This handout follows one antibody Fv as its side chains are exchanged against a DUF1832 domain-containing protein from Bacillaceae. No laboratory data enter here: the structures and the binding outcomes are all computed, and whether any of these designs really binds is unknown.

The target, possibly one domain of a longer protein, has this sequence: MAGMKLSKNGFEILQRVMAELEMERPDVLRLAFAKGLTESELIQEREKEEMANIDIPVSVIAKGDDIVLIKHLLIDKVQTQINDEALDKLIISCIEQGLEIMNEELNQLTGADSYFFYLLEKHGIA

The starting Fv, heavy chain then light chain, is: VH: QVQLQESGPGLVKPSETLSLTCTVSGGSVNGALLSWIRQPPGKGLEWIGYIYGWFLRMYNPSLKSRVTISVDTAKNQFSLNLNSVTAADTAVYYCARLVVTYDSSSGTYSIEHVWGQGTPVTVSS VL: DIVMTQSPLSLPVTPGEPASMSCRSSQSLHYIDGYSLLDWYLQKPGQSPQLLIYLASNRASGVSDRFSGSGSGTNFTLKISRVEAEDVGVYYCMQIKGLRLTFGPGTKVDIK

Modelled complex:
């Protein structure tokens, strides 16, 4: 399966998050996907925008049996069946929206804050 | 009250895989930081790694190439696999569950961090 | 990674007397609203660690008020106002600011 393309803006946020949290790219992408899936009210295919020169394989988000789980979570979110082409587009849309959410959260934190502890507090009981 | 119990073999041969399971009762594996920690004989605590949801996993860099932590939500369990063990992996292994709570009425954070009783593992031929 | 150190590594105590031990971090553990992201644990002989103090100064549920934690930034102190025999064990600090958790080496408390 061909990789998914990240927008130029999403890639810039991805690089910021990797640097500030000292996280590897796959870990940031998984966290961004989860935030987009759980915190966005609506997941939609994205409009045309400038794209970064980076391909993200779907296996970063889900491998094997996990892809079935991810597909069902997305169907529940969008309330309709999803073919394979739409699946990739919705996954990347979740990632993009999640990165935007994380970027705003990081903008609100000061140098004395811990994004790790913030995540535990904000999502720890869900 | 939340309780954690480790289970698995106490003796593992060198080069094999150590597999341990932690069973959580009185609380859920969901929404919690689920950790494995070990303690070699007569030594201090060494964090192995944790999993938080399906999307965040962090491992001790010295162990990262050999470690996998996974969660089985249906059984309310989480597990540790440590590949290619040596005598240096002999330790007591603990599972732990950490939850952060914010009480908006008092404006305060609290932490609940519960550990299992620990399970000794010896790596020997 | 955030390196945690503790002193003393061995602390002989007399029942009824106060005791004190310290923990230092290689980076500030400050968090918003004056919190410090530092926990204290006691591992009694033959037992697993149990949480004593969370966020530098808050006693965990069921912990005696003989235990108190203080400090901020990079320096933290755990005090026992009156040592009892059941306080014997190894006291660890742990930071929860960084994504990779780290423990101090422990302070071993023994009765003289």
């Amino acid at each position: 399966m061909a990789g998914m393309k990240l927008s130029k803006n999403g890639f810039e946020i991805l690089q910021r998050v990797m640097a500030e949290l000292e996280m590897e790219r796959p870990d940031v992408l998984r966290l961004a996907f989860a935030k987009g899936l759980t915190e966005s009210e609506l997941i939609q295919e994205r409009e045309k925008e400038e794209m970064a020169n980076i391909d993200i394989p779907v296996s970063v988000i889900a491998k094997g049996d996990d892809i079935v789980l991810i597909k069902h979570l997305l169907i529940d979110k969008v309330q309709t069946q999803i073919n394979d082409e739409a699946l990739d587009k919705l996954i990347i849309s979740c990632i993009e929206q999640g990165l935007e959410i994380m970027n705003e959260e990081l903008n609100q934190l000061t140098g004395a804050d811990s994004y790790f502890f913030y995540l535990l507090e904000k999502h720890g009981i869900a | 009250q939340v309780q954690l119990q480790e289970s698995g073999p106490g003796l593992v041969k060198p080069s094999e895989t150590l597999s341990l399971t932690c069973t959580v009762s009185g609380g859920s594996v969901n929404g919690a930081l689920l950790s494995w920690i070990r303690q070699p004989p007569g030594k201090g605590l060494e964090w192995i790694g944790y999993i938080y949801g399906w999307f965040l996993r962090m491992y001790n860099p010295s162990l990262k190439s050999r470690v996998t932590i996974s969660v089985d939500t249906a059984k309310n369990q989480f597990s540790l696999n440590l590949n290619s063990v040596t005598a240096a992996d002999t330790a007591v292994y603990y599972c732990a569950r950490l939850v952060v709570t914010y009480d908006s009425s008092s404006g305060t954070y609290s932490i609940e961090h519960v550990w299992g009783q620990g399970t000794p593992v010896t790596v020997s031929s | 990674d955030i390196v945690m150190t503790q002193s003393p590594l061995s602390l002989p105590v007399t029942p009824g007397e106060p005791a004190s031990m310290s923990c230092r971090s290689s980076q500030s553990l400050h968090y918003i609203d004056g919190y410090s992201l530092l926990d204290w644990y006691l591992q009694k002989p033959g037992q697993s660690p149990q949480l004593l103090i969370y966020l530098a100064s808050n006693r965990a549920s069921g912990v005696s008020d003989r235990f108190s934690g203080s400090g901020s930034g990079t320096n933290f102190t755990l005090k026992i106002s009156r040592v009892e025999a059941e306080d014997v064990g190894v006291y660890y600090c742990m930071q929860i600011k960084g994504l990779r958790l780290t423990f101090g080496p422990g302070t071993k408390v023994d009765i003289k």

Binder residues carry the prefix H: (heavy) or L: (light), and target residues carry none. Numbers run straight along each chain as shown, not by an antibody numbering scheme.

In the starting model, the Fv sits over a largely greasy helical surface with loops at its edges. Target F116 and F117 lie near the middle. H:L33, H:Y50, L:L99 and L:L101 pack on F116, while H:V100, H:Y109, L:Y31, L:L37, L:L55 and L:I96 pack on F117. To one side, H:W54 and H:F55 rest on the helices around L31, A34 and I70, and H:Y52 reaches L120 and H123. Charge appears at the rim: H:R57 is close to target R30, and L:R100 forms a salt bridge with E22. Each candidate below changes the current lead, meaning the best-ranked design so far.

Q: H:R57 sits in CDR-H2. What does the replacement R to K at position H:57 do?

A: It ranks about level with the current lead, which stays unchanged. R57 lies close to target R30, a pairing of like charges. K57 has no steady target contact, and H:F55 no longer packs on R30. Both side chains are positively charged, so a likely reading is that the swap changes little that matters here.

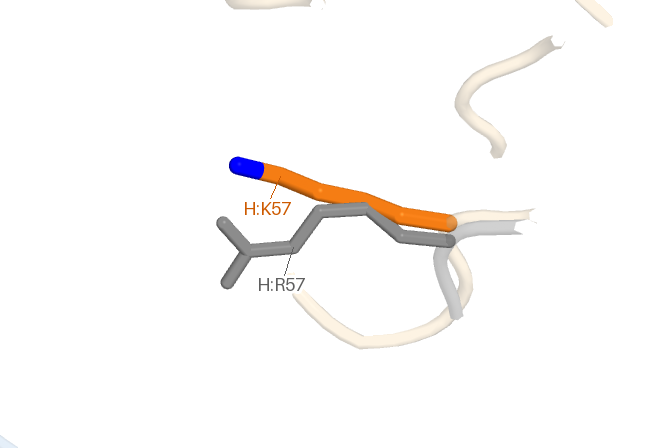
R to K at position H:57, with no target residue close enough to be drawn. These views use one predicted model apiece and draw its polar contacts as dashes; the text goes by what most predictions agree on, which may be fewer bonds.

Q: In CDR-L2, what follows from the replacement L to P at position L:55?

A: This candidate ranks far worse, and L:L55 is kept. In the current lead, L55 packs on target F117. With P55, the model settles on no reliable placement for the binder, so there are no new contacts to interpret. Proline's ring restricts the backbone and gives a different shape from leucine's flexible side chain, which may be the trouble.

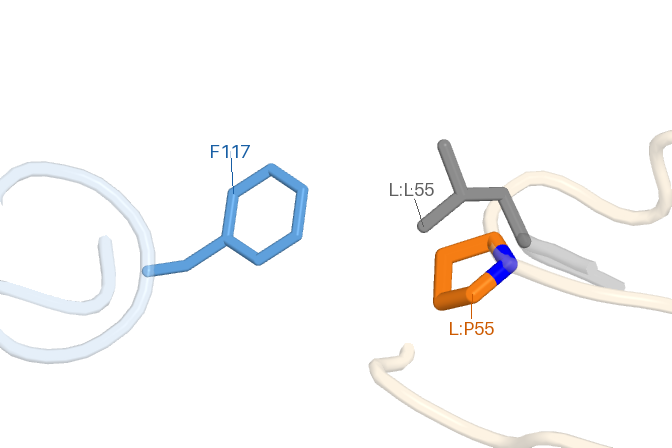
L to P at position L:55 beside target F117, with the variant laid onto the earlier design's pose.

Q: Two light-chain replacements arrive together: D to N at position L:33 in CDR-L1, and L to W at position L:99 in CDR-L3. How does the pair fare?

A: The pair ranks better and becomes the current lead, so N33 and W99 both carry forward. Position 33 has no steady target contact before or after. L99 packs on target L21, M23 and F116; W99 keeps all three, adds Y115 and L119, and makes a side-chain H-bond to the backbone of L21. The salt bridge from L:R100 to E22 disappears, as does H:F55's packing on R30. Tryptophan's larger aromatic surface plausibly helps, but the two replacements are never tested apart, so the gain belongs to the pair.

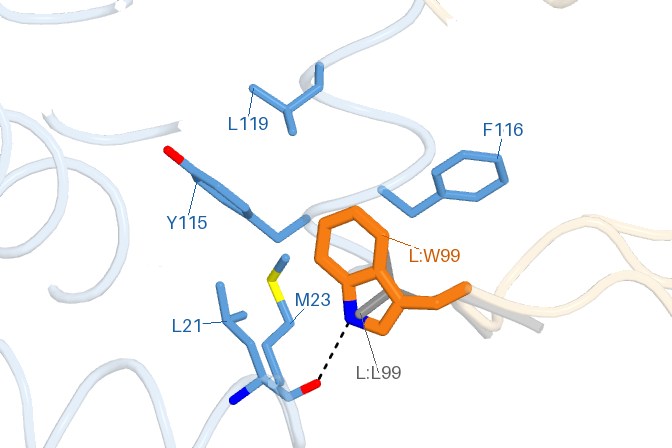
L to W at position L:99, with target L21, M23, Y115, F116 and L119.

Q: What if two phenylalanines go in, V to F at position H:100 in CDR-H3 and L to F at position L:101 in CDR-L3?

A: The candidate ranks worse, and neither replacement is kept. Both positions hold their direct contacts: H:100 still packs on target F117, L120 and E121, and L:101 still packs on F116. The surroundings shift, however. H:Y109 and H:I111 lose their packing on F117, while L:Y31 trades D113 for Y118. Added bulk may be disturbing the neighbors, though the result cannot be assigned to either position.

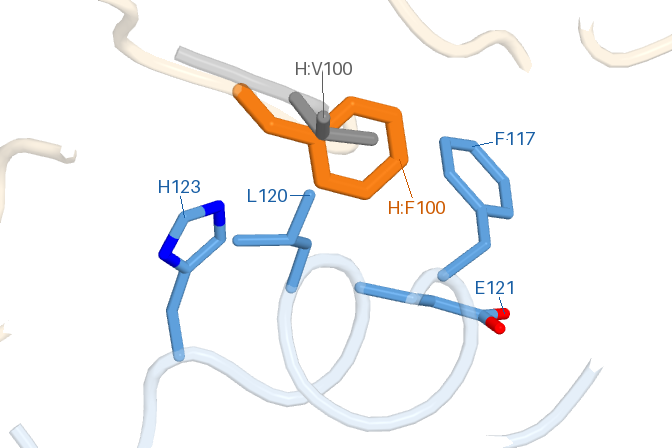
V to F at position H:100, with target F117, L120, E121 and H123.

Q: L:I32 lies in CDR-L1, near the target's 112–114 loop. What happens with the replacement I to K at position L:32?

A: It ranks better, and K32 joins the current lead. I32 has only a marginal contact with target D113. K32 makes a backbone H-bond to D113 and a salt bridge with E121. A positive charge suits this acidic neighborhood, which is the likely source of the predicted gain.

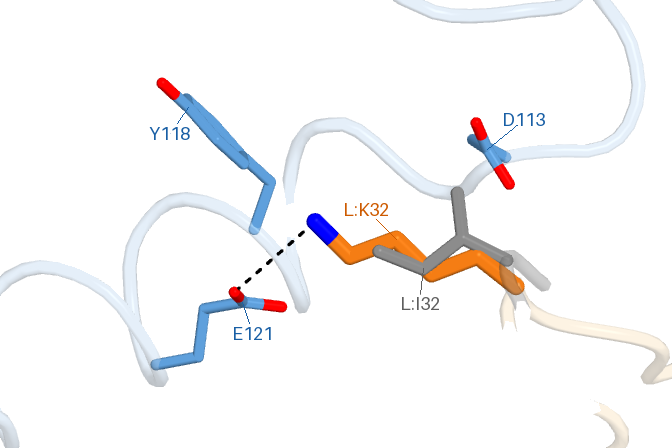
I to K at position L:32, with target D113, Y118 and E121.

Q: Now two greasy residues become polar: L to R at position H:33 in CDR-H1, and L to N at position L:101 in CDR-L3. What is the result?

A: The pair ranks far worse, and both leucines stay. H:L33 packs on target F116 and L120, and L:L101 packs on F116. Once both are replaced, the model offers no trustworthy placement. Putting a charge and a polar amide against a greasy patch is a reasonable explanation, but the candidate cannot say which replacement does more harm.

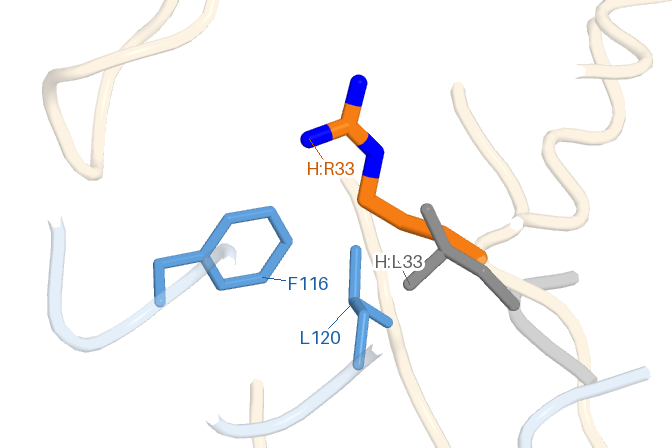
L to R at position H:33, with target F116 and L120.

Q: H:Y52 is in CDR-H2. What does the replacement Y to K at position H:52 bring?

A: This one ranks worse, so Y52 remains. K52 still packs on target L120 and H123, and its side chain gains an H-bond to the backbone of H123. Elsewhere, H:L33 loses its packing on F116 and H:Y109 loses its packing on F117. The extra H-bond evidently does not compensate; losing an aromatic ring and adding a charge may both count against lysine.

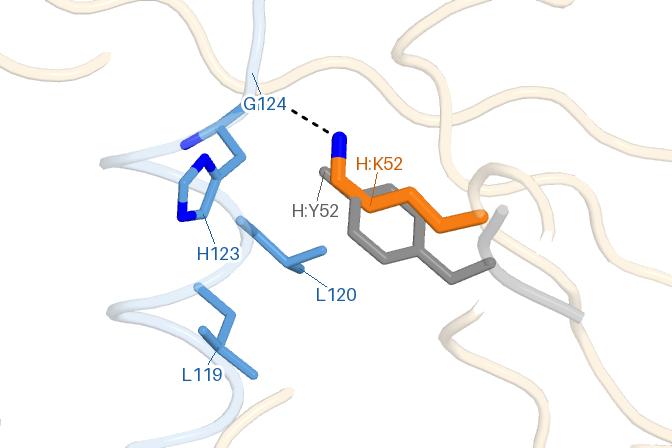
Y to K at position H:52, with target L119, L120, H123 and G124.

Q: Would an aromatic ring serve in CDR-L1, with the replacement L to Y at position L:37?

A: The ranking is about the same, and the current lead keeps L37. Y37 retains the packing on target F117 and adds S114. Meanwhile L:Y31 loses its packing on F117 and its H-bond to E121, and H:Y109 also loses an H-bond to E121. New contacts to A112 from L:Y31 and L:K32 accompany these losses. The mixed exchange is consistent with a level result.

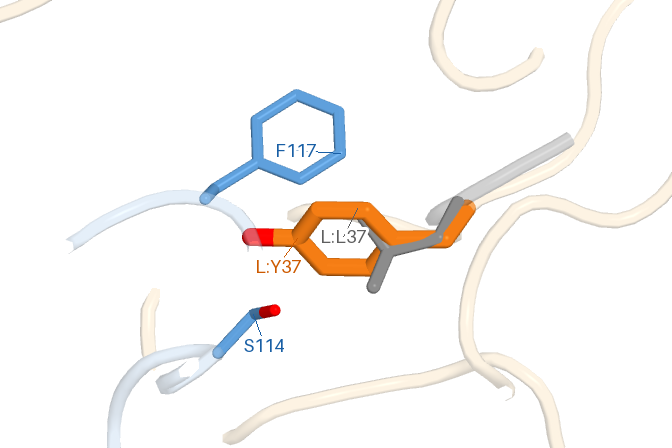
L to Y at position L:37, with target S114 and F117 and the old binder laid onto the new pose.

Q: H:F55 sits in CDR-H2 over a target helix. What does the larger ring do in the replacement F to W at position H:55?

A: It comes out about even, so F55 stays. W55 keeps the packing on target L31 and A34 and adds H123. Nearby, H:Y52 gains a side-chain H-bond to the backbone of H123, and H:W54 gains packing on L73. These additions bring no clear predicted advantage, and the contacts do not show why.

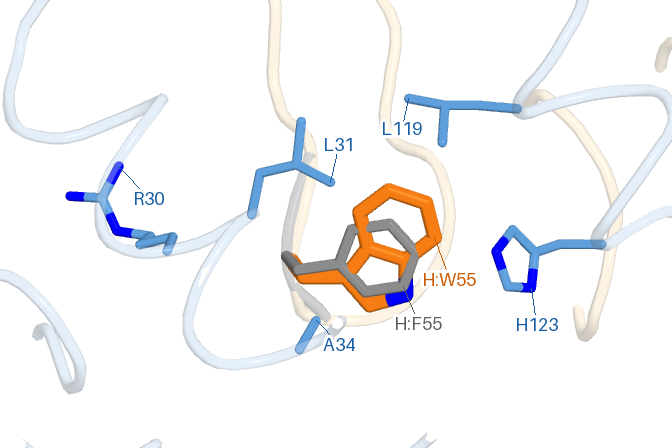
F to W at position H:55, with target R30, L31, A34, L119 and H123.

Q: What does a simple change of branching do in CDR-L3, with the replacement I to L at position L:96?

A: Almost nothing: the candidate ranks level with the current lead, and I96 is retained. Either side chain packs on target F117. Isoleucine and leucine are similar in size and equally greasy, so the match is unsurprising.

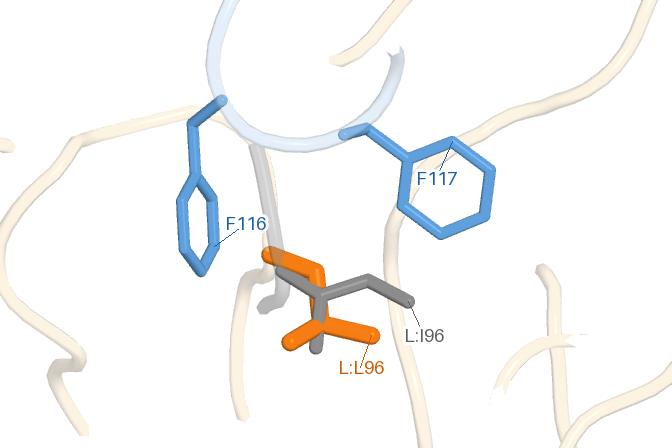
I to L at position L:96, with target F116 and F117.

Q: Position H:52 returns. What if the ring stays but its hydroxyl goes, with the replacement Y to F at position H:52?

A: The candidate ranks better and becomes the current lead, now carrying F52. Y52 packs on target L120 and H123; F52 keeps both and adds L119 and G124. Around it, H:G31 gains a backbone-to-backbone H-bond with I125, H:F55 reaches K35, and H:W54 moves its packing from F33 and A34 to D66. H:Y109 gives up its H-bond to E121. A plausible reading is that this spot favors a greasy aromatic ring without a polar group.

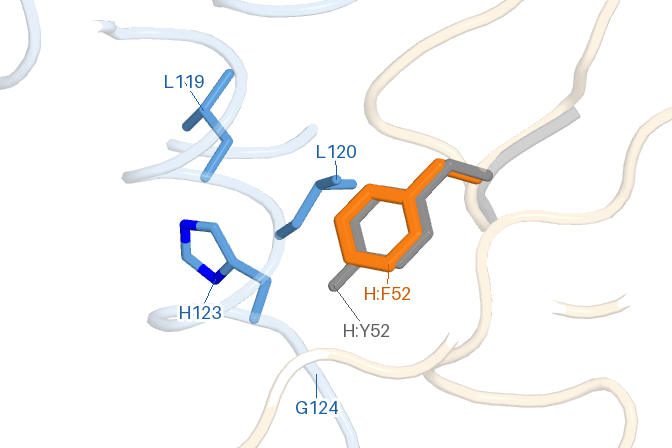
Y to F at position H:52, with target L119, L120, H123 and G124.

Q: With F52 now next door, does the replacement F to W at position H:55 behave as it did before?

A: No, it now ranks worse, and F55 remains. F55 packs on target L31, A34, K35, T38 and H123. W55 keeps L31, A34 and H123 and adds L119, but loses K35 and T38. H:F52 also loses L119 and G124, while H:W54 leaves D66 and returns to F33 and A34. The bulkier ring may be competing with F52 for space near L119.

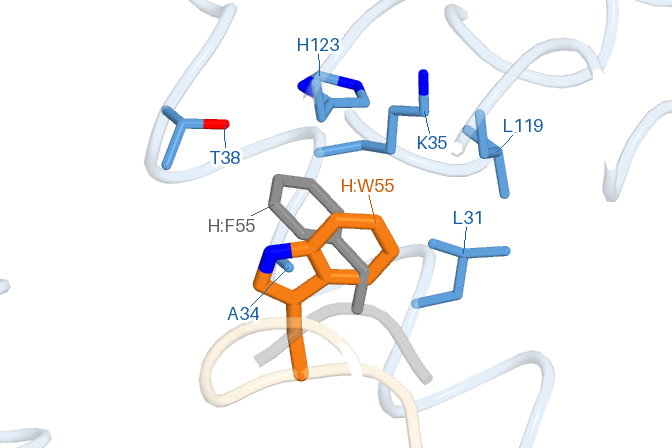
F to W at position H:55, with target L31, A34, K35, T38, L119 and H123.

Q: In CDR-H3, how does a slightly longer greasy side chain do, with the replacement V to L at position H:100?

A: It ranks worse, and V100 stays. L100 packs on the same target residues, F117, L120 and E121. The differences lie farther off: H:F52 loses L119, and H:W54 exchanges D66 and L69 for F33, A34 and target L37. Perhaps even modest extra size here is poorly tolerated, although the direct contacts alone do not show it.

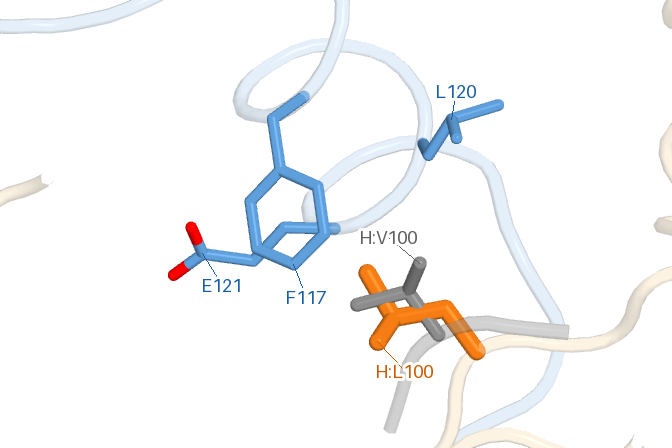
V to L at position H:100, with target F117, L120 and E121.

Q: CDR-L2 gets another look. What comes of the replacement L to I at position L:55?

A: There is no real change in rank, and L55 is kept. L55 packs on target F117, whereas I55 only grazes it. The side chain remains greasy and similar in size, which may be enough at this position.

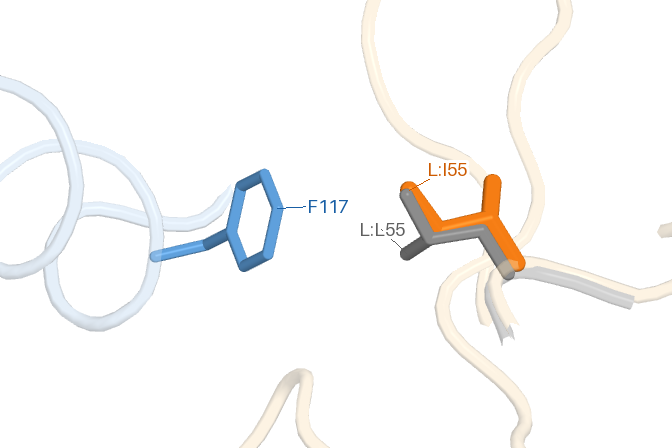
L to I at position L:55, with target F117.

Q: And a polar aromatic in CDR-H3, with the replacement V to Y at position H:100?

A: This candidate ranks far worse, leaving V100 in place. Y100 holds on to target F117 but loses L120 and E121. H:W54 leaves D66 and L69 for F33 and A34, H:F55 loses K35, and H:V99 gains A126. Tyrosine is much larger than valine and adds a hydroxyl, so a poor fit in a tight space is the likely reason.

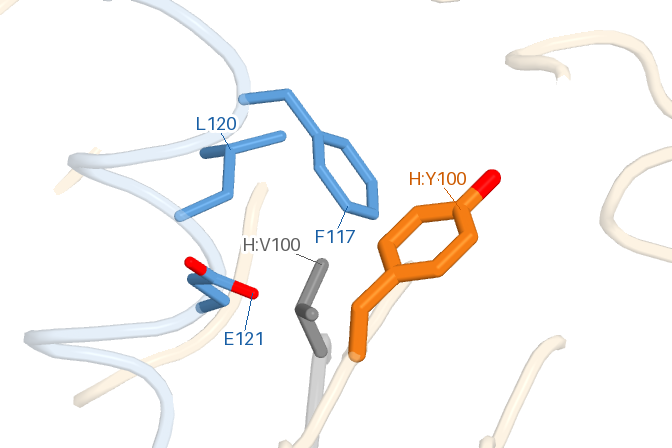
V to Y at position H:100, with target F117, L120 and E121.

The overall best is therefore the lead carrying L:N33, L:W99, L:K32 and H:F52, which ranks far better than the starting design. Its sequence is: VH: QVQLQESGPGLVKPSETLSLTCTVSGGSVNGALLSWIRQPPGKGLEWIGYIFGWFLRMYNPSLKSRVTISVDTAKNQFSLNLNSVTAADTAVYYCARLVVTYDSSSGTYSIEHVWGQGTPVTVSS VL: DIVMTQSPLSLPVTPGEPASMSCRSSQSLHYKNGYSLLDWYLQKPGQSPQLLIYLASNRASGVSDRFSGSGSGTNFTLKISRVEAEDVGVYYCMQIKGWRLTFGPGTKVDIK

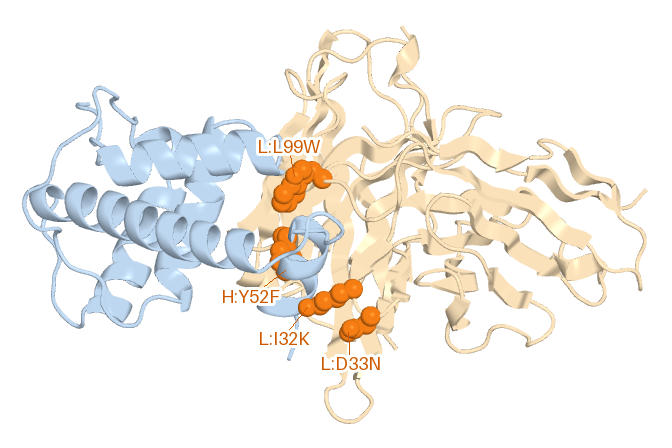
The whole final complex, with the target pale blue, the binder pale orange, and the side chains that differ from the start as orange spheres.

What does this target want from a binder? The predictions favor a greasy surface centered on F116 and F117. H:L33 and L:L101 cover F116, and keeping both leucines is the safer choice, although replacements there were tried only in pairs. Around F117, L:L37, L:L55 and L:I96 tolerate modest changes: tyrosine, isoleucine and leucine, respectively, rank about level. Proline at L:55 is one to avoid.

H:100 is the strictest position. Valine is favored over leucine and tyrosine, and phenylalanine also ranks worse, though in a pair. A compact, greasy side chain is the advice there. H:52 favors phenylalanine, with tyrosine behind it and lysine worse than tyrosine. H:55 favors phenylalanine once F52 is present; before that, tryptophan does equally well, so neighboring positions should be judged together.

Near the rim, lysine at L:32 suits acidic D113 and E121. Its backbone H-bond to D113 persists in the final model, but the salt bridge to E121 is not among the contacts there, so that part of the lesson is less secure. Tryptophan at L:99 offers broad packing across L21, M23, Y115, F116 and L119, with its benefit still tied to N33. At H:57, arginine and lysine are interchangeable in rank. Overall, the predictions favor greasy side chains of the right size at the center and positive charge only where the target's acidic residues can meet it.